# Designing a minibinder for a charged strand edge

An exposed β-strand offers backbone hydrogen bonds, but a partner must also accommodate the side chains around it, here a mix of charged and hydrophobic groups. That is the problem posed by this target, a bacterial Activator of Hsp90 ATPase homologue 1/2-like C-terminal domain-containing protein.

Target sequence: MSSAQSVQVRVTRRFSASPERVFDAWLNPEMVGQWMTGPTVRDEEVLRLAIDPRVGGKFSFFVRRAGEEIDHVGTYLEIDRPRRLVFTWHIDKEGDELSRVTVEITPRDTGCELTLTHEMDAKWADYASRTEQGWATMIDVLVRVLAQG

Starting 92-residue minibinder: MVRLSVTPDGYLNLYVEEGDVAVWVRLRPDEPPSRPLKPLPPDFSPEIREFIRWVAERFYEYWRRRRRRGRRSSEEVSKEVLREILAEARER

Here is the predicted structure of the unmutated complex.
């Protein structure tokens, strides 16, 4: 039962890569720079990618987009390799609020299937479609990156 | 672990790994280190933070000094600066 206080977006994609390779791509700054940030995904320059991959550890994905510096920050809440990753997510600026992202990876006959669920306060509902499109774009890049290697 | 490389545009890529913590930074030669040397989250090593600051400040300063000559590519200048930084790092 979803709360009247939240809205969810969900993206599901199949991978030919193993669950472990898909999971690890979230926790490696060099991989993050290939699929989640930078010019492969959108018109932006990556300034800094920092990851402390432990429960309670933090990350920072810092970019310059259209002349604006944007730092995506959060804290890892659950790390259960290769099945499940949960973290908070927000822009490090005044007025932005934490949201919660859950990544679940299920093995398949070949490869695996990733489902991302992003839950945010209902006051951000106008951004839900854009948020879904953003994750879908980034995860489609990850599918391609891992298929080549 | 530390890896440093120069791109064709003269940017310096700096990758630092200490234990499980990993940081990747890209520095441009034609601007001061981003004042958004925002503090890394508190769980990141102060040593990593200070190393990145040390490199970024020297990359900007040494690059600026060489830019006065005006004729070399950004990549060539950045490689010269990187060699100087690496030599200095070994002395410490």
């Amino acid at each position: 039962m979803s709360s009247a206080q939240s809205v969810q977006v969900r993206v599901t994609r199949r991978f030919s890569a193993s669950p472990e390779r898909v999971f690890d791509a979230w926790l490696n700054p060099e991989m993050v720079g290939q699929w989640m940030t930078g010019p492969t995904v959108r018109d932006e320059e990556v300034l800094r990618l920092a990851i402390d991959p432990r429960v309670g550890g933090k990350f920072s994905f810092f970019v310059r987009r259209a002349g604006e510096e944007i730092d995506h920050v959060g804290t890892y809440l659950e790390i259960d390799r290769p099945r499940r990753l949960v973290f908070t997510w927000h822009i490090d600026k005044e007025g932005d609020e934490l949201s919660r992202v859950t990544v679940e990876i299920t093995p398949r006959d070949t490869g695996c299937e990733l489902t991302l669920t992003h839950e945010m306060d209902a006051k951000w509902a106008d951004y839900a479609s854009r948020t879904e499109q953003g994750w879908a774009t980034m995860i489609d890049v990850l599918v391609r990156v891992l298929a080549q290697g | 672990m530390v890896r440093l490389s120069v791109t064709p545009d003269g940017y310096l890529n700096l990758y630092v790994e200490e234990g499980d913590v990993a940081v990747w930074v890209r520095l441009r030669p034609d601007e001061p280190p981003s004042r958004p040397l925002k503090p890394l989250p508190p769980d990141f090593s102060p040593e990593i933070r200070e190393f990145i600051r040390w490199v970024a400040e020297r990359f900007y300063e040494y690059w600026r000094r060489r830019r006065r000559r005006g004729r070399r590519s950004s990549e060539e200048v950045s490689k010269e600066v990187l060699r100087e930084i690496l030599a200095e790092a070994r002395e410490r």

All structures and binding changes here are computed predictions, not observations. Each round mutates the reference, the best binder so far. Residues belong to the binder unless marked as the target's.

## Round 1

Is the Ala22Ser variant expected to keep, gain or lose binding?

Prediction: Likely to lose binding. Either residue, on strand 3, rests against target Pro29 and forms a backbone hydrogen bond with target Ile51. These unchanged contacts explain little, though Phe44 loses its packing against target Ile51 and Asp52.

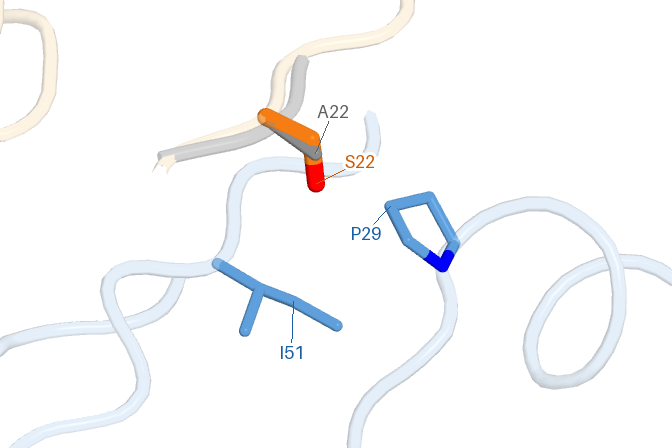
Ala22Ser beside target Pro29 and Ile51, with the old side chain gray, the new one orange and target residues blue. Each close-up shows one of several predicted models, with close polar atoms joined by dashes; the discussion ignores those that don't recur across predictions.

## Round 2

Suppose Asp20Pro, Arg26Asp and Pro36Asp are swapped in. Is that an upgrade?

Prediction: No, a large downgrade. Loop residue 20 loosens its contact with target Pro53, strand residue 26 keeps its backbone bond to target Leu47, and helix residue 36 stays peripheral. The new carboxylates may repel nearby target Glu45 and Glu69, but no mutation is tested alone.

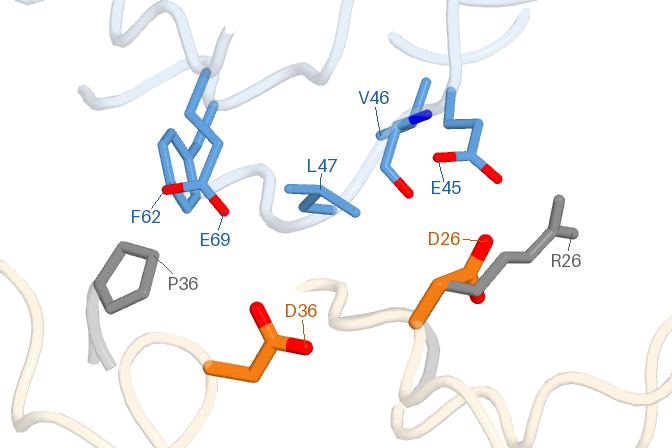
Arg26Asp and Pro36Asp with target Glu45, Leu47, Phe62 and Glu69.

## Round 3

Which better describes the Asp20Ala, Leu40Ala and Pro41Arg variant: stronger than the reference, or weaker?

Prediction: A weaker binder. These loop positions give up packing against target Pro53, Arg48 and Lys58, respectively, and Phe44 disengages. New contacts from Trp24 and Pro42 apparently fail to compensate.

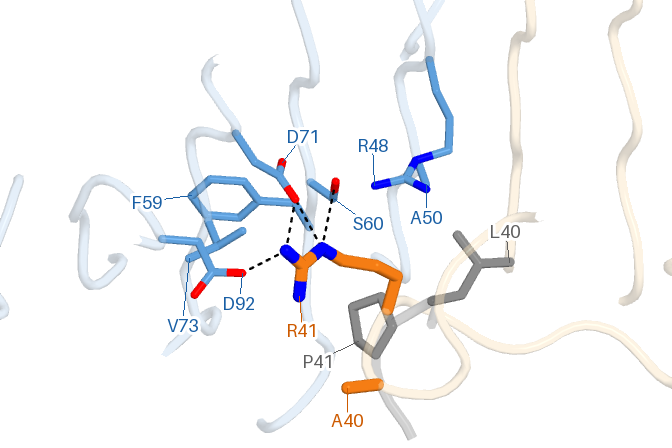
Leu40Ala and Pro41Arg with target Arg48, Ala50 and Ser60.

## Round 4

Should Trp24Leu be considered a downgrade from the reference?

Prediction: No, an upgrade. On strand 3, tryptophan lies against target Val46 and Leu49. Leucine instead meets target Pro29 and Glu30, keeping the backbone bond to target Leu49. The smaller hydrophobic side chain may fit better between the target's helix and strand. Tyr11 also gains a hydrogen bond to target Glu45. Leu24 is carried forward.

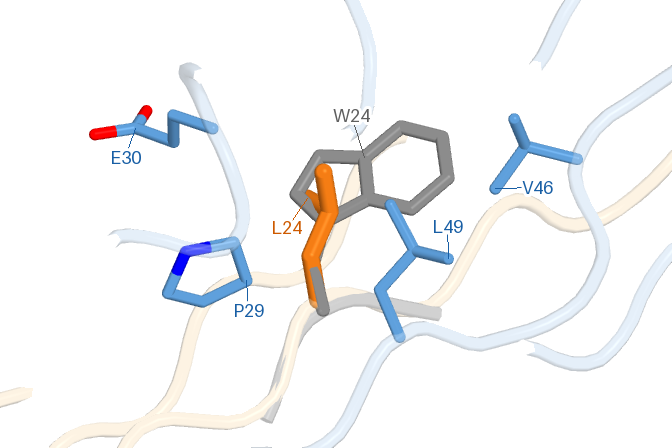
Trp24Leu among target Pro29, Glu30, Val46 and Leu49.

## Round 5

With Pro36Ala, Pro39Gly and Pro42Glu, is the design expected to keep, gain or lose binding?

Prediction: Likely to gain binding. Unlike the proline it replaces, Ala36 in helix 1 forms a backbone hydrogen bond to target Arg48. Loop residues 39 and 42 make little or no contact before or after, while Lys38 switches its salt bridge from target Asp71 to target Glu69. Removing prolines may let the backbone settle. All three mutations join the reference.

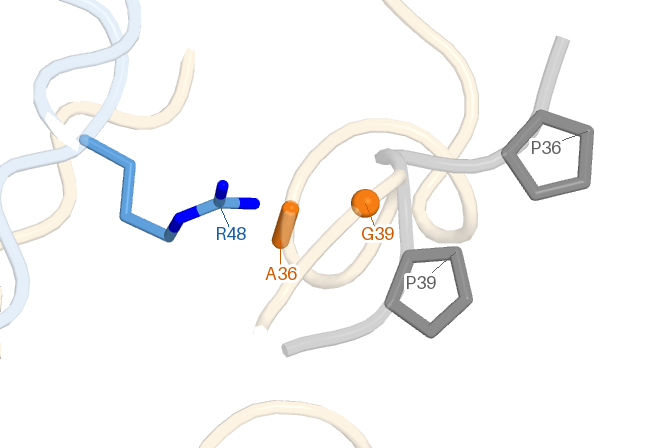
Pro36Ala and Pro39Gly near target Arg48, with the old binder laid onto the new pose.

## Round 6

Would swapping in Val23Phe, Lys38Glu and Phe44Ile improve binding?

Prediction: No, it is a large downgrade. Strand residue 23 still touches target Ala50 but leaves target Arg48. Charge reversal at helix position 38 removes the salt bridge to target Glu69, and loop residue 44 loses its packing on target Ala50, Ile51 and Asp52. Any of these could contribute.

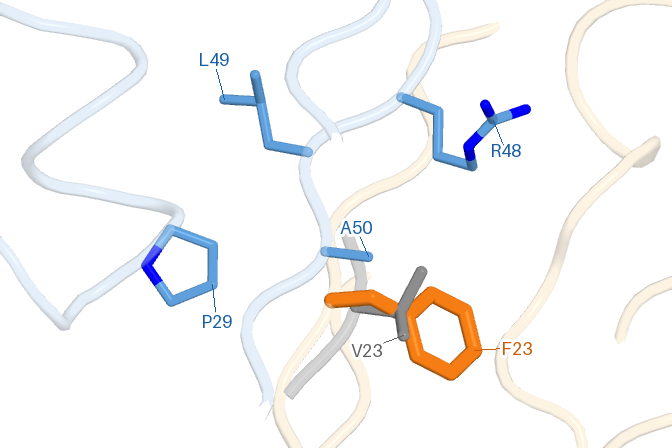
Val23Phe with target Arg48, Leu49 and Ala50.

## Round 7

Is the Tyr15Arg, Leu24Trp and Val25Trp variant a stronger binder than the reference, or a weaker one?

Prediction: A far weaker one. In the reference, these strand residues contact target Glu30, Leu49 and Arg48. The variant cannot be placed reliably, so its contacts are unknown. It reverses the favorable mutation of round 4, and adjacent tryptophans may crowd the interface.

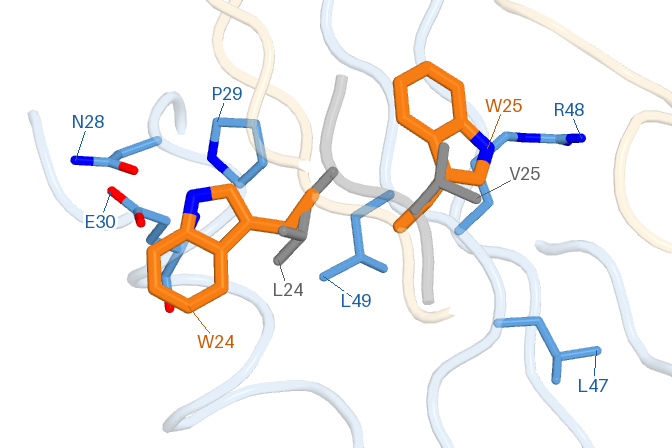
Leu24Trp and Val25Trp laid onto the earlier design's pose, near target Glu30, Arg48 and Leu49.

## Round 8

Does Val21Arg count as a downgrade?

Prediction: Yes, a large one. Like valine, arginine on strand 3 lies against target Asp52, and it adds a salt bridge there. However, it also approaches the positive target Arg54, and Leu24 loses contact with target Glu30. Repulsion and bulk plausibly outweigh the new ion pair.

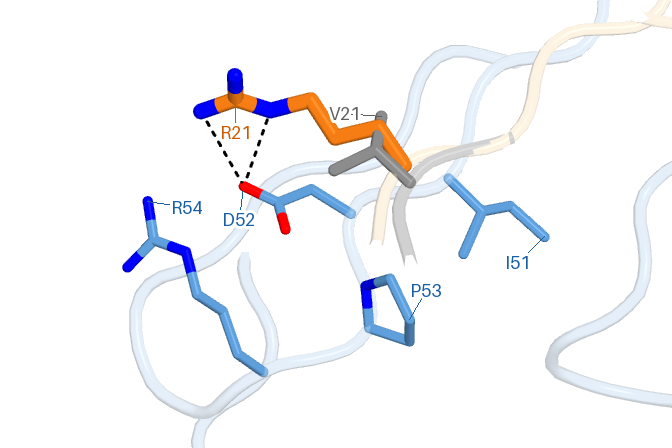
Val21Arg beside target Asp52, Pro53 and Arg54.

## Round 9

Is binding likely to hold, rise or fall with Tyr15Met, Ala22Glu and Gly39Tyr?

Prediction: Likely to fall. Strand positions 15 and 22 keep their contacts. Where glycine only grazes the target, Tyr39 engages target Leu47, Arg48, Phe62 and Arg64. Yet Val25 and Lys38 lose their hold on target Arg48, and Asp20 leaves target Pro53, suggesting that the gains come at a cost elsewhere.

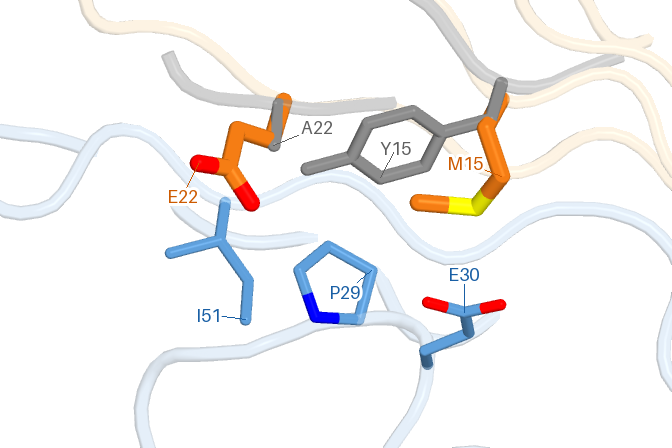
Ala22Glu and Tyr15Met with target Pro29, Glu30 and Ile51.

## Round 10

Suppose the binder takes Asp20Asn, Glu31Trp and Ala36Met. Is that an upgrade?

Prediction: No, a downgrade. Positions 20 and 36 retain their contacts with target Pro53 and Arg48. Loop residue 31 trades a salt bridge with target Arg64 for packing against target Leu47. That exchange is a plausible cause, though it is not isolated.

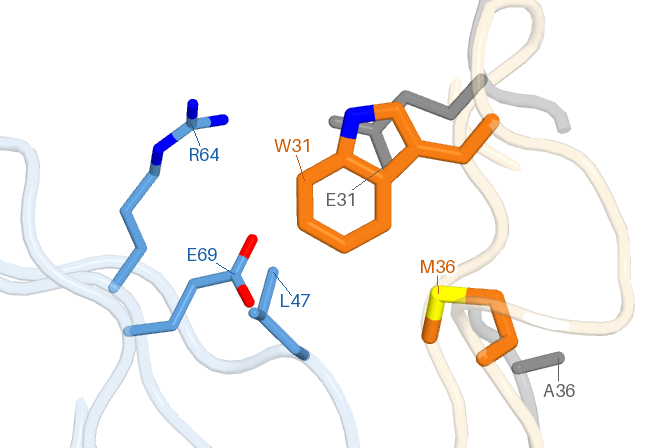
Glu31Trp and Ala36Met with target Leu47, Arg64 and Glu69.

## Round 11

Do Val21Ala, Ala22Ser and Val25Leu make a stronger binder or a weaker one?

Prediction: A stronger binder. All three strand 3 positions keep their partners, so local contacts do not explain the gain. Elsewhere, Tyr15 reaches target Pro29 and Arg35 engages target Arg48 and Phe62, while Lys38 lets go. The strand may sit slightly differently. Ala22Ser is unfavorable alone in round 1, so its companions or the changed background probably matter. All three are carried forward.

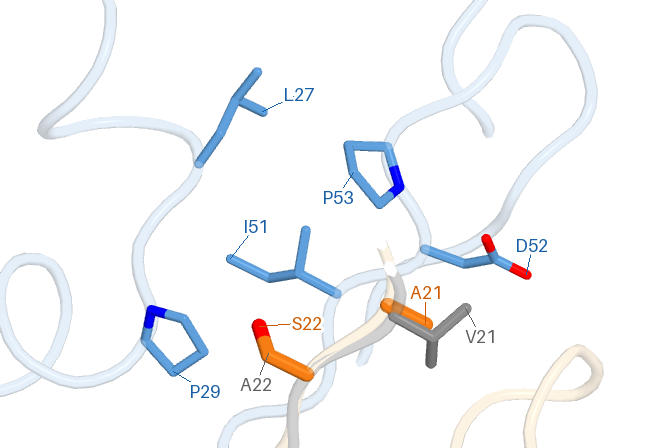
Ala22Ser and Val21Ala with target Pro29, Ile51 and Asp52.

## Round 12

Should the Arg26Met, Arg28Phe and Asp43Ser variant be considered a downgrade?

Prediction: No, essentially a lateral move. Met26 keeps the backbone bond to target Leu47 and, with Phe28, adds packing there. Loop positions 28 and 43 lose salt bridges to target Glu45 and Arg54, but also escape repulsion from target Arg64 and Asp52. These effects may cancel, and the reference stays.

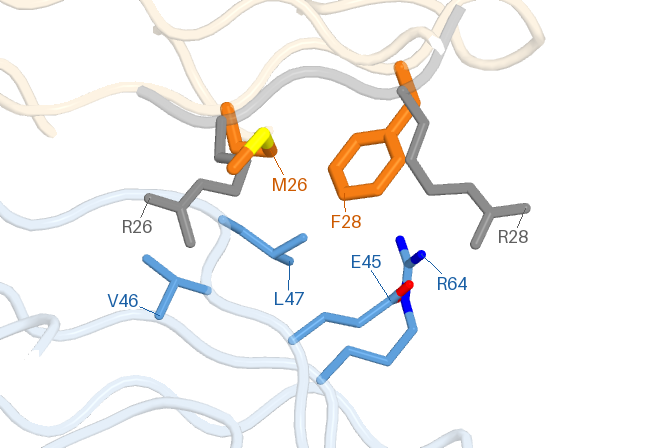
Arg28Phe and Arg26Met with target Glu45, Leu47 and Arg64.

## Round 13

Is the Tyr11His, Ser22Trp and Asp43Gln variant expected to keep, gain or lose binding?

Prediction: Likely to keep it. Trp22 adds a hydrogen bond to the backbone of target Leu27 and broad packing that includes target Val32 and Leu49. Gln43 trades the salt bridge for a hydrogen bond to target Asp52. Perhaps offsetting the gains, strand residue 11 loses its bond to target Glu45, and Arg3 and Tyr15 leave target Glu30. The reference is unchanged.

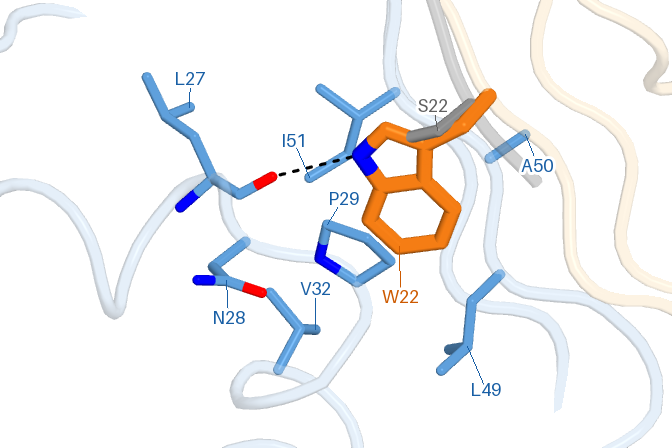
Ser22Trp among target Leu27, Pro29, Val32, Leu49 and Ile51.

## Round 14

Would introducing Arg3Asn, Ala36Ser and Asp43His be an upgrade?

Prediction: No, more of a wash. Strand residue 3 loses its salt bridge to target Glu30, while Ser36 preserves the backbone bond to target Arg48. His43 hydrogen-bonds to target Asp52 and touches target Arg54 without the former ion pair. Both salt bridges seem dispensable in this combination. The reference stands.

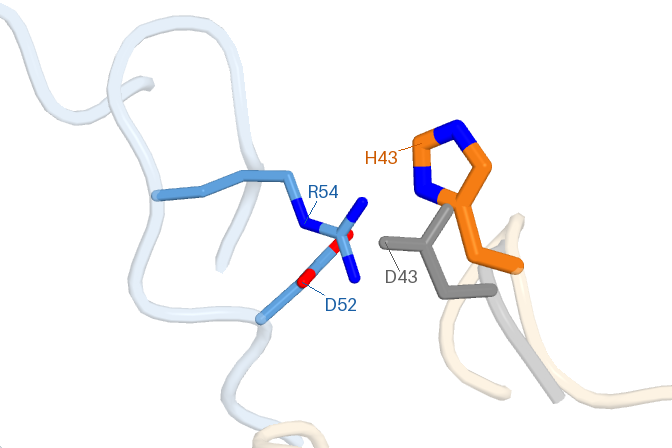
Asp43His beside target Asp52 and Arg54.

## Round 15

Which describes the Leu25Ser, Gly39Tyr and Asp43His variant: stronger or weaker?

Prediction: Far weaker. Small, polar Ser25 loses leucine's packing against target Arg48. Tyr39 leans on that arginine more than glycine does, but Ala36 loses its backbone bond to it. His43 replaces the salt bridge to target Arg54 with a hydrogen bond. Since round 14 tolerates His43, suspicion falls on the other two mutations.

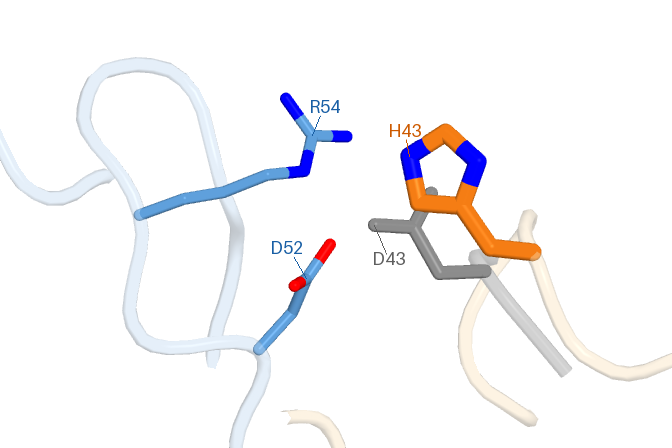
Asp43His with target Asp52 and Arg54.

## Round 16

Do Ser22Glu, Pro41Arg and Asp43Leu amount to a downgrade?

Prediction: Yes, a large one. Glu22 keeps serine's contacts, but Arg41 loses proline's packing on target Ala50, and Leu43 cannot form an ion pair with target Arg54. Glu42 loses its salt bridge to target Lys58, and Tyr15 leaves the target's helix. The damage appears to be spread across the interface.

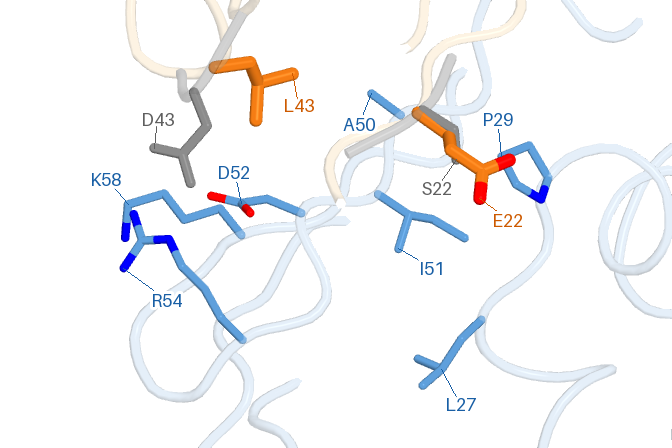
Ser22Glu and Asp43Leu with target Pro29, Ile51, Asp52 and Arg54.

## The final design

The best design is the round 11 variant, which combines Val21Ala, Ala22Ser, Trp24Leu, Val25Leu, Pro36Ala, Pro39Gly and Pro42Glu. It is predicted to bind far better than the start, with a confidently modelled interface.

Final sequence: MVRLSVTPDGYLNLYVEEGDASVLLRLRPDEPPSRALKGLPEDFSPEIREFIRWVAERFYEYWRRRRRRGRRSSEEVSKEVLREILAEARER

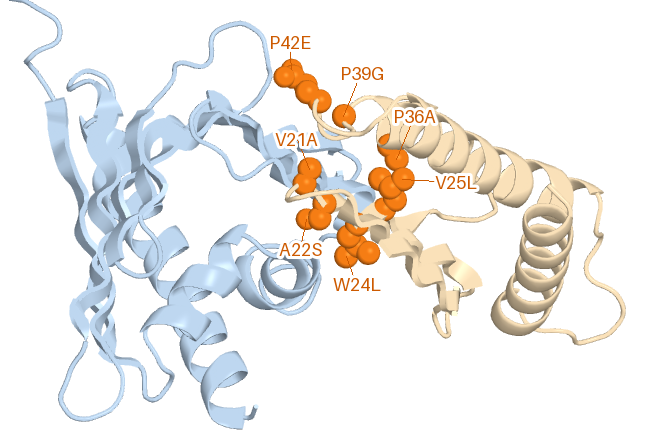
The final complex, with the target pale blue, the binder pale orange and side chains that differ from the start as orange spheres.

## What this target wants

The predictions favor a paired strand, with the backbones of binder residues 22, 24 and 26 bonded to target Ile51, Leu49 and Leu47. Leucine is preferred to tryptophan at 24, the only improvement isolated. Combined mutations suggest a small residue at 21, aliphatic side chains at 23 and 25, and fewer prolines around helix 1, whose backbone meets target Arg48. Tyr15 covers target Pro29 and Glu30, while Glu31 and Glu42 complement target Arg64 and Lys58.

In the combinations tried, position 22 can accept serine or tryptophan, and position 43 several polar residues. The predictions argue most directly against arginine at 21. Glu22, Tyr39, Arg41 and replacements of Asp20 also merit caution, since each recurs only in variants predicted to be weaker, though always alongside other mutations.